The target was a DUF2591 domain-containing protein from Comamonadaceae.

Target sequence: MKTSELGGQVLNDWIAKALGEEPGTAYSTSWPGFDQPLEREAIHVAPMPGKGFQWCAIVVGKPSGRLPEGGPWKEGPNPRIAVGRAIVASRYGAEVPELPLA

Starting minibinder: GLKESLKELKELVKEFFGEDVDIDDEELEEIYKDAVKVAKELKKQYKKHKKKLKSKKKKKKYIKNALDQLKKILNISIYAQIRAMVLLYILLN

A model of the two together, with the target as the first chain:
């Protein structure tokens, strides 16, 4: 699956794996402590100019952070999905399996 | 330059988040430098939008609206909001 197209439970599971967290949190719809990864990984979020609600996010990363530095921009219909896709892409690249490996 | 941008950004922080929000000059400069790096990749996408928003008033309104939407959707820290504001400032200027 393309990381740029992840959504729903598949995206939630990949976010958990990328962050080293247990699965179960529905990050794409409700992200408790959302500001923690934004600050820790220097994640930037911005709207995308164009039709509809589109958002983009990128992981800059920090030496003290958990994610690699210099991740790619990702887009989503809201900031949670854009940030989630950016986190997954920063660690696993442009494509991932449908289910995270254990 | 850098000094002028940081001065304007400090004024925007006070305007958007309140006079009692006190961000360290070093922290704001770090956020600015990070935003410059990532803005390079978005400049093409923002080029047409930048042309639409020619006045400072329209640019500021766009930034304010984006921050308000982000705040409605997410319970995020003041730092994350400042980071988003700084990026938009760079993309529109």
């Amino acid at each position: 699956m393309k990381t740029s197209e992840l959504g729903g439970q598949v995206l939630n599971d990949w976010i958990a794996k990328a962050l080293g967290e247990e699965p179960g949190t529905a990050y794409s719809t409700s992200w408790p402590g959302f500001d923690q990864p934004l600050e820790r990984e220097a994640i930037h979020v911005a709207p995308m100019p164009g039709k509809g609600f589109q958002w983009c996010a990128i992981v800059v990363g920090k030496p003290s952070g958990r994610l690699p530095e210099g991740g790619p921009w990702k887009e989503g219909p809201n900031p949670r999905i854009a940030v989630g896709r950016a986190i997954v892409a920063s660690r696993y690249g442009a494509e991932v399996p449908e289910l995270p490996l254990a | 330059g850098l000094k002028e941008s940081l001065k304007e950004l400090k004024e925007l922080v006070k305007e958007f988040f309140g006079e009692d929000v006190d961000i360290d000059d070093e922290e704001l400069e770090e956020i600015y430098k990070d935003a410059v790096k990532v803005a390079k990749e978005l400049k093409k996408q923002y080029k047409k939008h930048k042309k639409k928003l020619k006045s400072k008033k329209k640019k500021k309104k766009y930034i304010k609206n984006a921050l308000d939407q982000l705040k409605k959707i997410l319970n995020i820290s003041i730092y994350a909001q400042i980071r988003a504001m700084v990026l938009l400032y760079i993309l529109l200027n």

All structures and binding outcomes here were predicted by computation rather than measured.

## Design 1: Val38Pro and Leu74Tyr

With Val38Pro in the binder's helix 2 and Leu74Tyr in the loop after helix 3, predicted affinity rose. Pro38 kept valine's contact with target Ile58 and Trp73, including a backbone hydrogen bond to the latter, but left His44. Position 74 traded target Phe34, Pro79 and Arg80 for Trp31 and Pro32. Either mutation could have driven the gain, and both were carried forward.

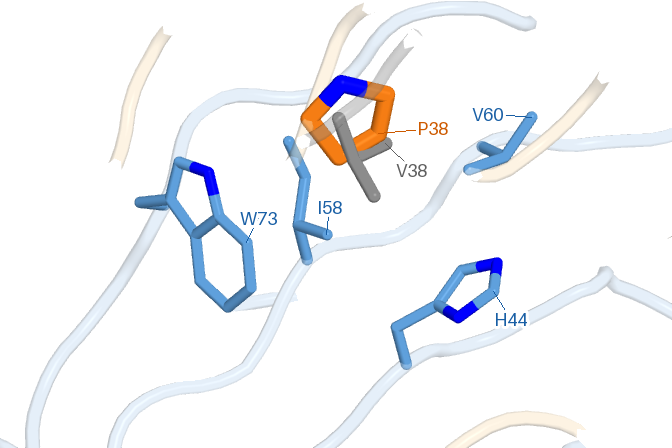
Val38Pro, with the old side chain in gray, the new one in orange, and target His44, Ile58, Val60 and Trp73 in blue. These views use one predicted model apiece and draw its polar contacts as dashes; the discussion ignores those that don't recur across predictions.

## Design 2: Leu42Asn

Leu42Asn, in helix 2, scored far below the best design so far. Leucine had nestled against target Met48, Cys56 and Trp73, whereas asparagine reached only Trp73. A polar amide was probably a poor match for this hydrophobic patch.

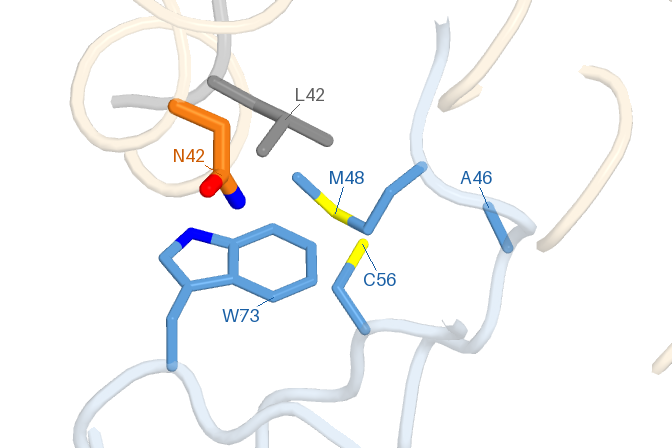
Leu42Asn with target Ala46, Met48, Cys56 and Trp73.

## Design 3: Glu30Val

Glu30Val left predicted affinity about the same and was not kept. This helix 2 glutamate had only grazed target Lys62, and valine made no lasting contact, suggesting that the position contributed little at this stage.

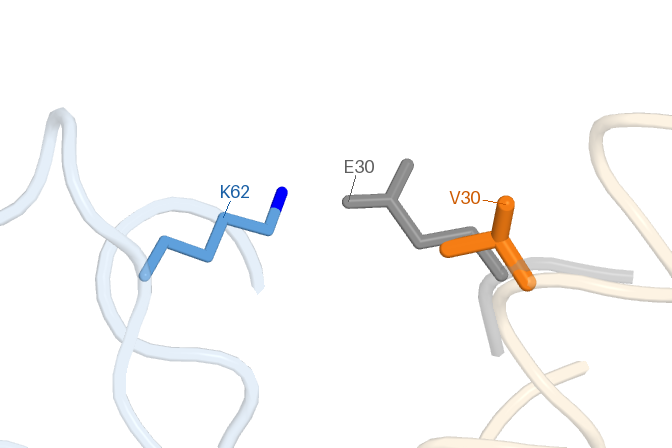
Glu30Val with target Lys62.

## Design 4: Tyr74Gly

The loop mutation Tyr74Gly was predicted to stabilize the complex and was adopted. Tyrosine had rested against target Trp31 and Pro32, while glycine had no steady partner, so contacts did not explain the gain. Glycine's backbone freedom may have let the loop settle more comfortably.

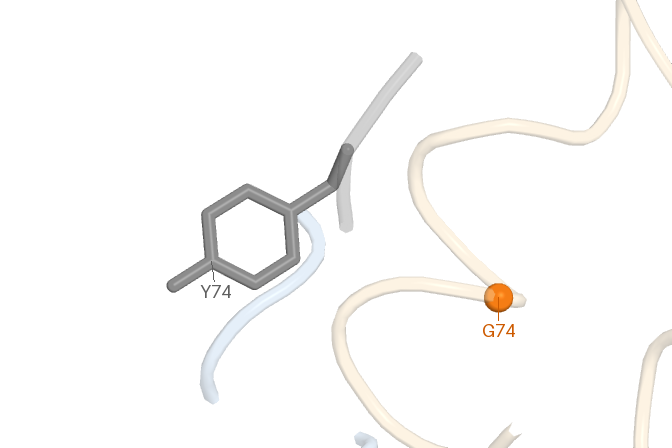
Tyr74Gly, with the old binder laid onto the new pose and no target residue close enough to draw.

## Design 5: Ala35Pro and Tyr46Phe

Predicted affinity fell sharply when Ala35Pro and Tyr46Phe entered helix 2. Phe46 still touched target Pro49 but, lacking a hydroxyl, lost the hydrogen bond to the backbone of target Pro47. Pro35 met target His44 more fully than alanine had, though proline can strain a helix. Either the missing bond or such strain could have been responsible.

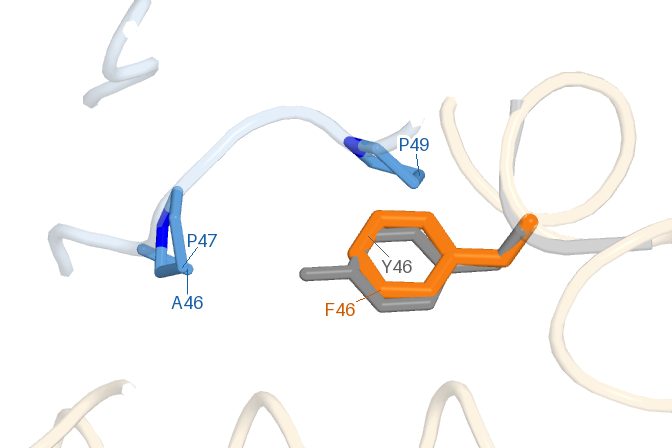
Tyr46Phe with target Ala46, Pro47 and Pro49.

## Design 6: Glu30Met

Glu30Met underperformed the best design so far in silico. Methionine found no steady partner, binder Ile73 and Ile76 shifted from target Trp31 to Phe34, and binder Arg83 lost a backbone hydrogen bond to target His44. Valine had given up the same glancing contact with target Lys62 harmlessly, so the local contacts did not explain this drop.

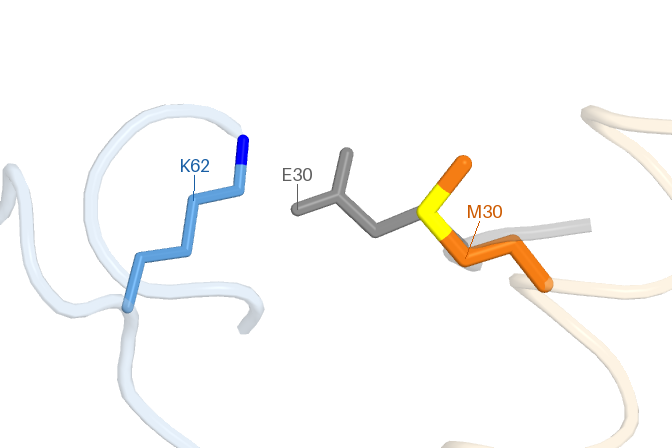
Glu30Met with target Lys62.

## Design 7: Asp34Glu, Ala35Gly, Leu42Ala and Leu87Phe

The design combining Asp34Glu, Ala35Gly and Leu42Ala in helix 2 with Leu87Phe in helix 4 was expected to be a much weaker binder. Contacts at positions 34 and 35 held, and Phe87 added target Ala46 and Cys56. However, Ala42 fell short of that cysteine, and binder Tyr46 lost its hydrogen bond to target Pro47. Shrinking position 42 and loosening the helix with glycine were plausible causes, though neither was isolated.

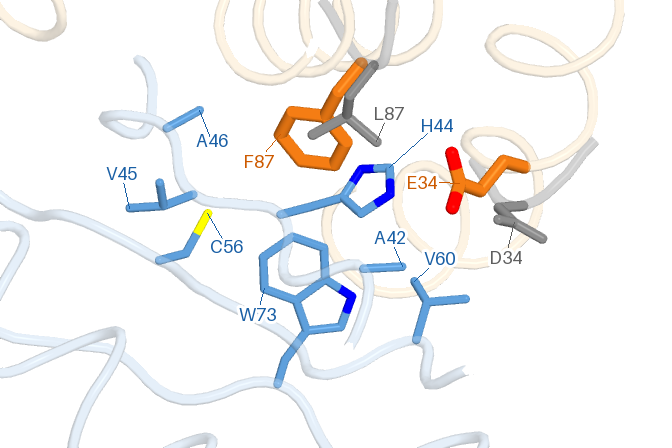
Leu87Phe and Asp34Glu with target residues including Ala46, Cys56, Val60 and Trp73.

## Design 8: Ile73Ser

Ile73Ser, at the end of helix 3, scored above the best design so far and replaced it. Isoleucine had leaned on target Trp31 and Leu38. Serine instead sat against target Pro79 and made a backbone hydrogen bond to Arg80, while binder Asn75 bonded backbone to backbone with target Asp35. The smaller side chain may have allowed this corner of the binder a closer fit.

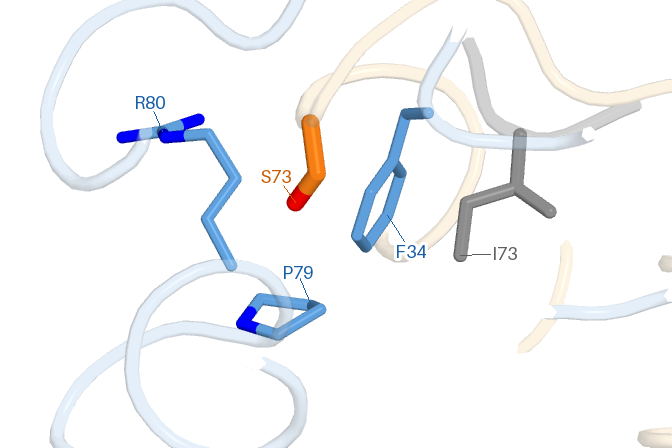
Ile73Ser with target Phe34, Pro79 and Arg80, the old binder laid onto the new pose.

## Design 9: Glu41Lys, His49Glu, Gln69Leu and Ala84Ser

Together, Glu41Lys and His49Glu in helix 2, Gln69Leu in helix 3 and Ala84Ser in helix 4 raised predicted affinity, and all were carried forward. Lys41 lay against target Trp73, which glutamate had only brushed, and Glu49 stayed beside target Pro49. Leu69 offered target Trp55 a more hydrophobic neighbor, and Ser84 gained a hydrogen bond to the backbone of target Val45.

Elsewhere, binder Glu30 and Asp34 formed salt bridges with target Lys62, although binder Asn75 lost its bond to target Asp35. No single mutation could be given the credit.

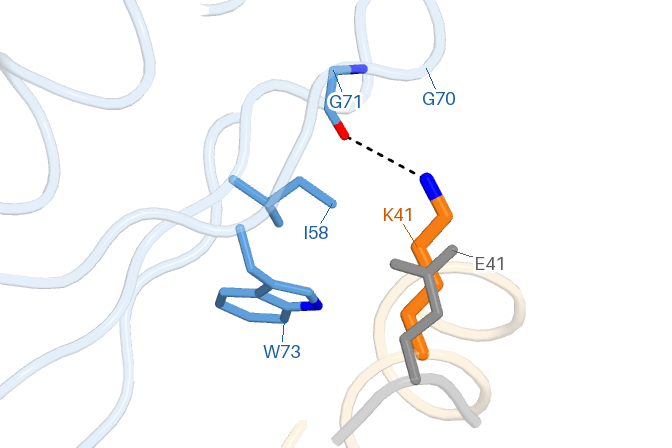
Glu41Lys with target Ile58, Gly70, Gly71 and Trp73.

## Design 10: Ile76Phe

Ile76Phe, in the loop, was predicted to destabilize the complex severely. The ring kept target Leu38 and exchanged Trp31 for Phe34, Val45 and Pro79. Farther away, the salt bridges to target Lys62 disappeared and binder Leu42 lost target Met48. The extra bulk may have won local contacts by shifting helix 2 out of place.

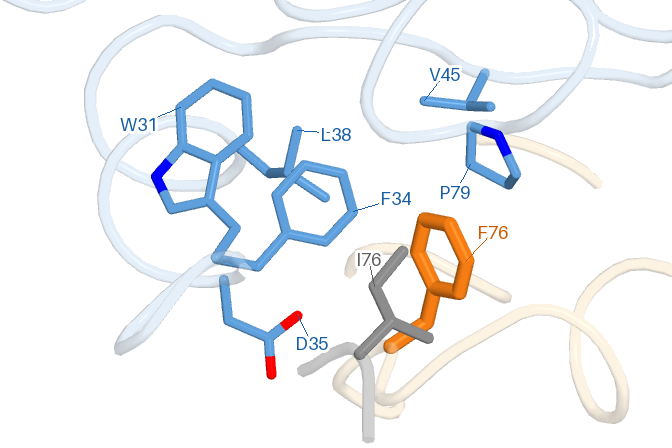
Ile76Phe with target residues including Trp31, Phe34, Leu38, Val45 and Pro79.

## Design 11: Glu30Arg, Asp34Glu, Leu42Trp and Leu69Met

With Glu30Arg, Asp34Glu, Leu42Trp and Leu69Met, predicted affinity fell. Arg30 paired with target Glu39 but brought positive charge near Lys62, and neither it nor binder Glu34 bridged to that lysine. Trp42 spread onto target Ala46 and Pro47, and Met69 added target Phe53. Poorer charge pairing or crowding by tryptophan may have outweighed these additions.

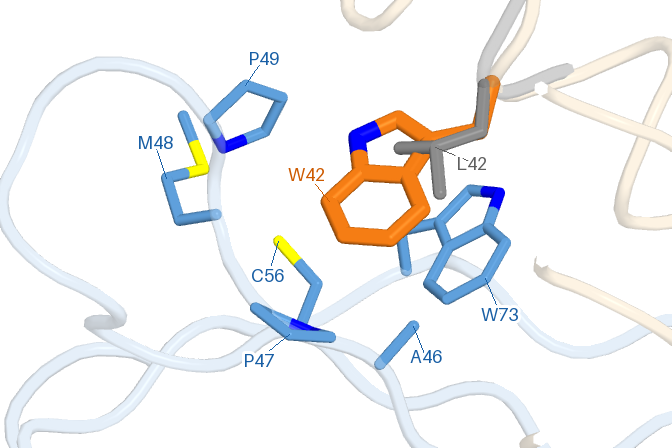
Leu42Trp with target residues including Ala46, Pro47, Met48, Cys56 and Trp73.

## Design 12: Ala66Glu

Ala66Glu, in helix 3, underperformed in silico by a wide margin. Alanine and glutamate both touched target Pro47, so the contacts alone gave no explanation. A larger, charged side chain was probably costly to accommodate against the nonpolar proline ring.

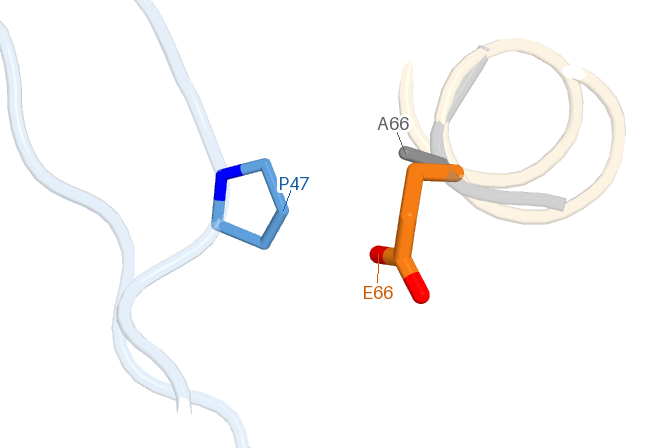
Ala66Glu with target Pro47.

## Design 13: Leu70Ser

Leu70Ser was expected to make a far weaker binder. From helix 3, leucine had spanned target Val45, Trp55 and Pro79, of which serine retained only Trp55. The salt bridges to target Lys62 and the hydrogen bond from binder Pro38 to target Trp73 also vanished, suggesting that this hydrophobic anchor steadied the wider interface.

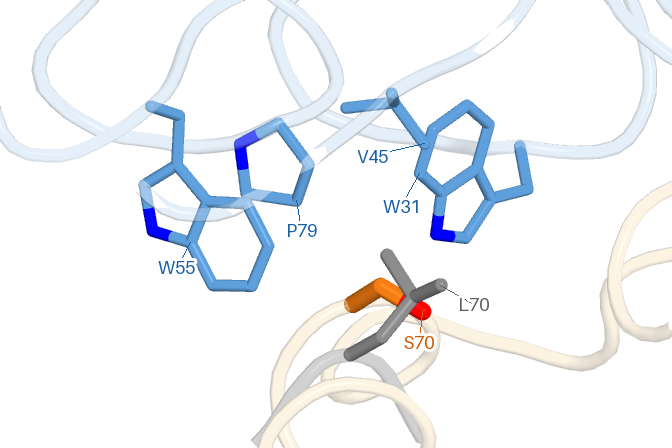
Leu70Ser with target Trp31, Val45, Trp55 and Pro79.

## Design 14: Glu30Asp and Leu70Phe

The pairing of Glu30Asp with Leu70Phe scored below the best design so far. The shorter Asp30 lost the salt bridge to target Lys62. Phe70 kept leucine's partners and added target Trp31, but binder Ile76 parted from target Leu38. The cost could have come from the shorter acid, the larger ring or both.

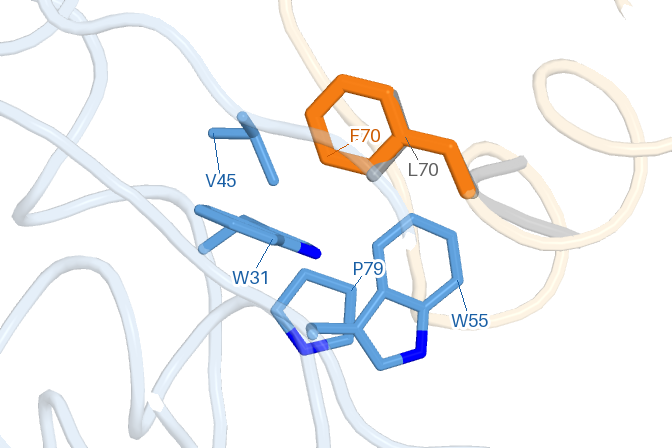
Leu70Phe with target Trp31, Val45, Trp55 and Pro79.

## Design 15: Pro38Phe and Leu70Asp

Pro38Phe and Leu70Asp were together predicted to destabilize the complex greatly. Phe38 covered more of the target's strands but lost the backbone hydrogen bond to target Trp73. Asp70 hydrogen-bonded to target Trp31 while leaving Val45 and Trp55, and the salt bridges to target Lys62 broke. Charge at a hydrophobic anchor was a likely problem, though Phe38 may have contributed.

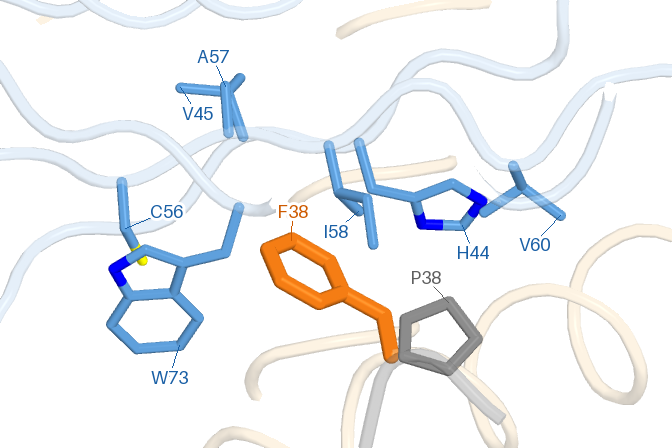
Pro38Phe with target residues including His44, Cys56, Ala57, Ile58 and Trp73.

## Design 16: Leu42Val

Leu42Val sent predicted affinity steeply down. Like asparagine earlier, valine held on to target Trp73 but missed Met48 and Cys56. Hydrophobicity alone was apparently not enough, and the position seemed to need leucine's reach and shape.

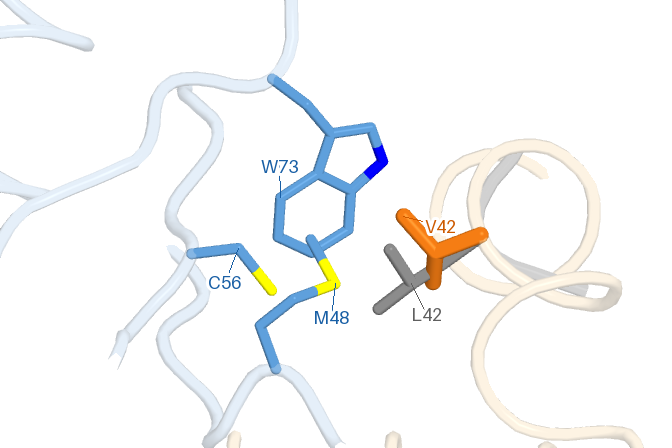
Leu42Val with target Met48, Cys56 and Trp73.

## Design 17: Leu69Ile and Tyr79Phe

Leu69Ile in helix 3, combined with Tyr79Phe in helix 4, underperformed in silico. Ile69 remained against target Trp55, but Phe79 only skimmed target Glu39, where tyrosine had made firmer contact. The salt bridges to target Lys62 were also lost. Tyrosine's hydroxyl may have suited the acidic neighbor better, or isoleucine's branching may have altered the fit.

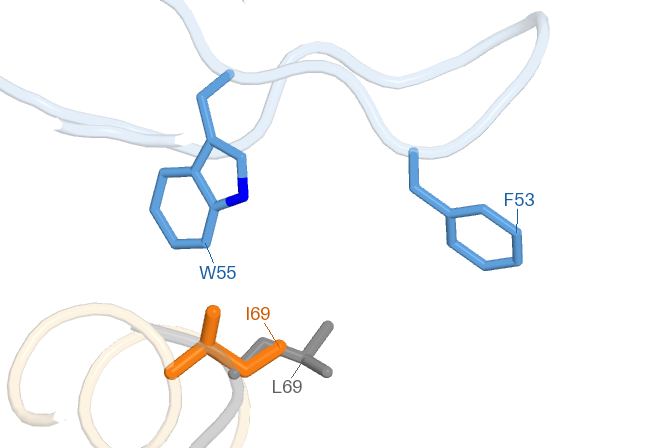
Leu69Ile with target Phe53 and Trp55.

## Design 18: Ala35Tyr, Gln45Trp, Tyr46Ile and Leu87Ser

The design with Ala35Tyr, Gln45Trp, Tyr46Ile and Leu87Ser scored far below the best design so far. Tyr35 hydrogen-bonded to the backbone of target Ile43, Trp45 spread across the patch around target Met48, and Ser87 hydrogen-bonded to target His44 while leaving Trp73. Ile46, however, lost hold of target Pro47 and Pro49. This echoed design 5 and hinted that binder Tyr46 mattered, although it was never mutated alone.

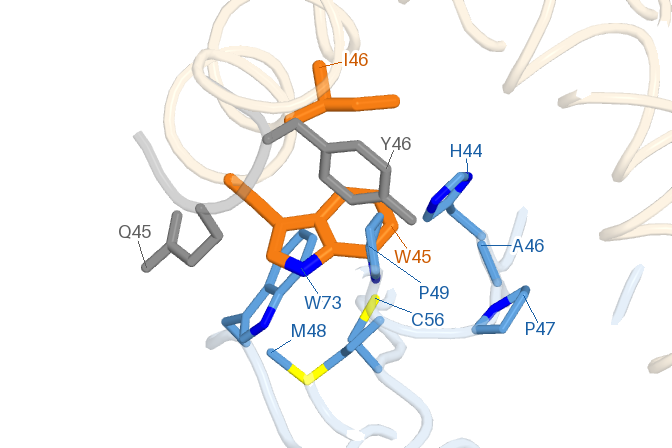
Gln45Trp and Tyr46Ile with target residues including Pro47, Met48, Pro49, Cys56 and Trp73.

## The final design

Design 9 was the best overall, scoring far above the start with a confidently predicted interface. It carried Val38Pro, Glu41Lys, His49Glu, Gln69Leu, Ile73Ser, Leu74Gly and Ala84Ser.

Final sequence: GLKESLKELKELVKEFFGEDVDIDDEELEEIYKDAVKPAKKLKKQYKKEKKKLKSKKKKKKYIKNALDLLKKSGNISIYAQIRSMVLLYILLN

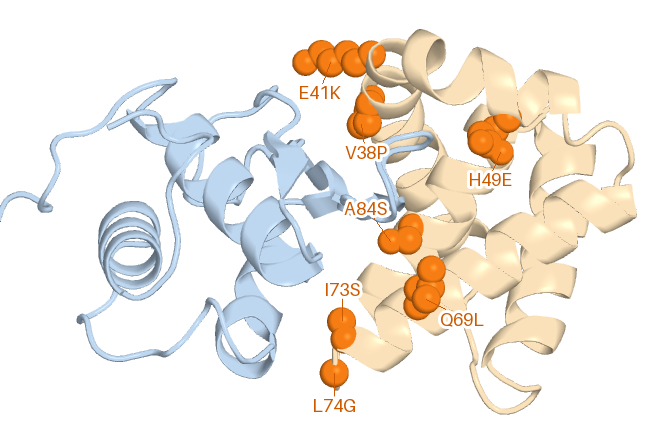
The final complex, with the target in pale blue, the binder in pale orange and side chains that differ from the start as orange spheres.

The predictions favored closely fitted hydrophobic anchors on the binder: Leu42 against target Met48, Cys56 and Trp73; Leu70 against target Val45, Trp55 and Pro79; and Ile76 against target Trp31 and Leu38. They also favored small residues at other binder positions, namely alanine at 66, serine at 73 and glycine at 74.

Less certain support, drawn from combined mutations, went to binder Pro38 and Lys41 beside target Trp73, and to binder Leu69 beside target Trp55. The same held for hydroxyls at binder positions 46 and 84 bonding to the target's backbone, and for binder Glu30 and Asp34 facing target Lys62.

The changes to avoid, by these predictions, were shorter or polar side chains at binder positions 42 and 70, glutamate at 66 and an aromatic ring at 76. Designs with bulkier side chains often touched more of the target yet had lower predicted affinity, so a good fit appeared to matter more than added surface.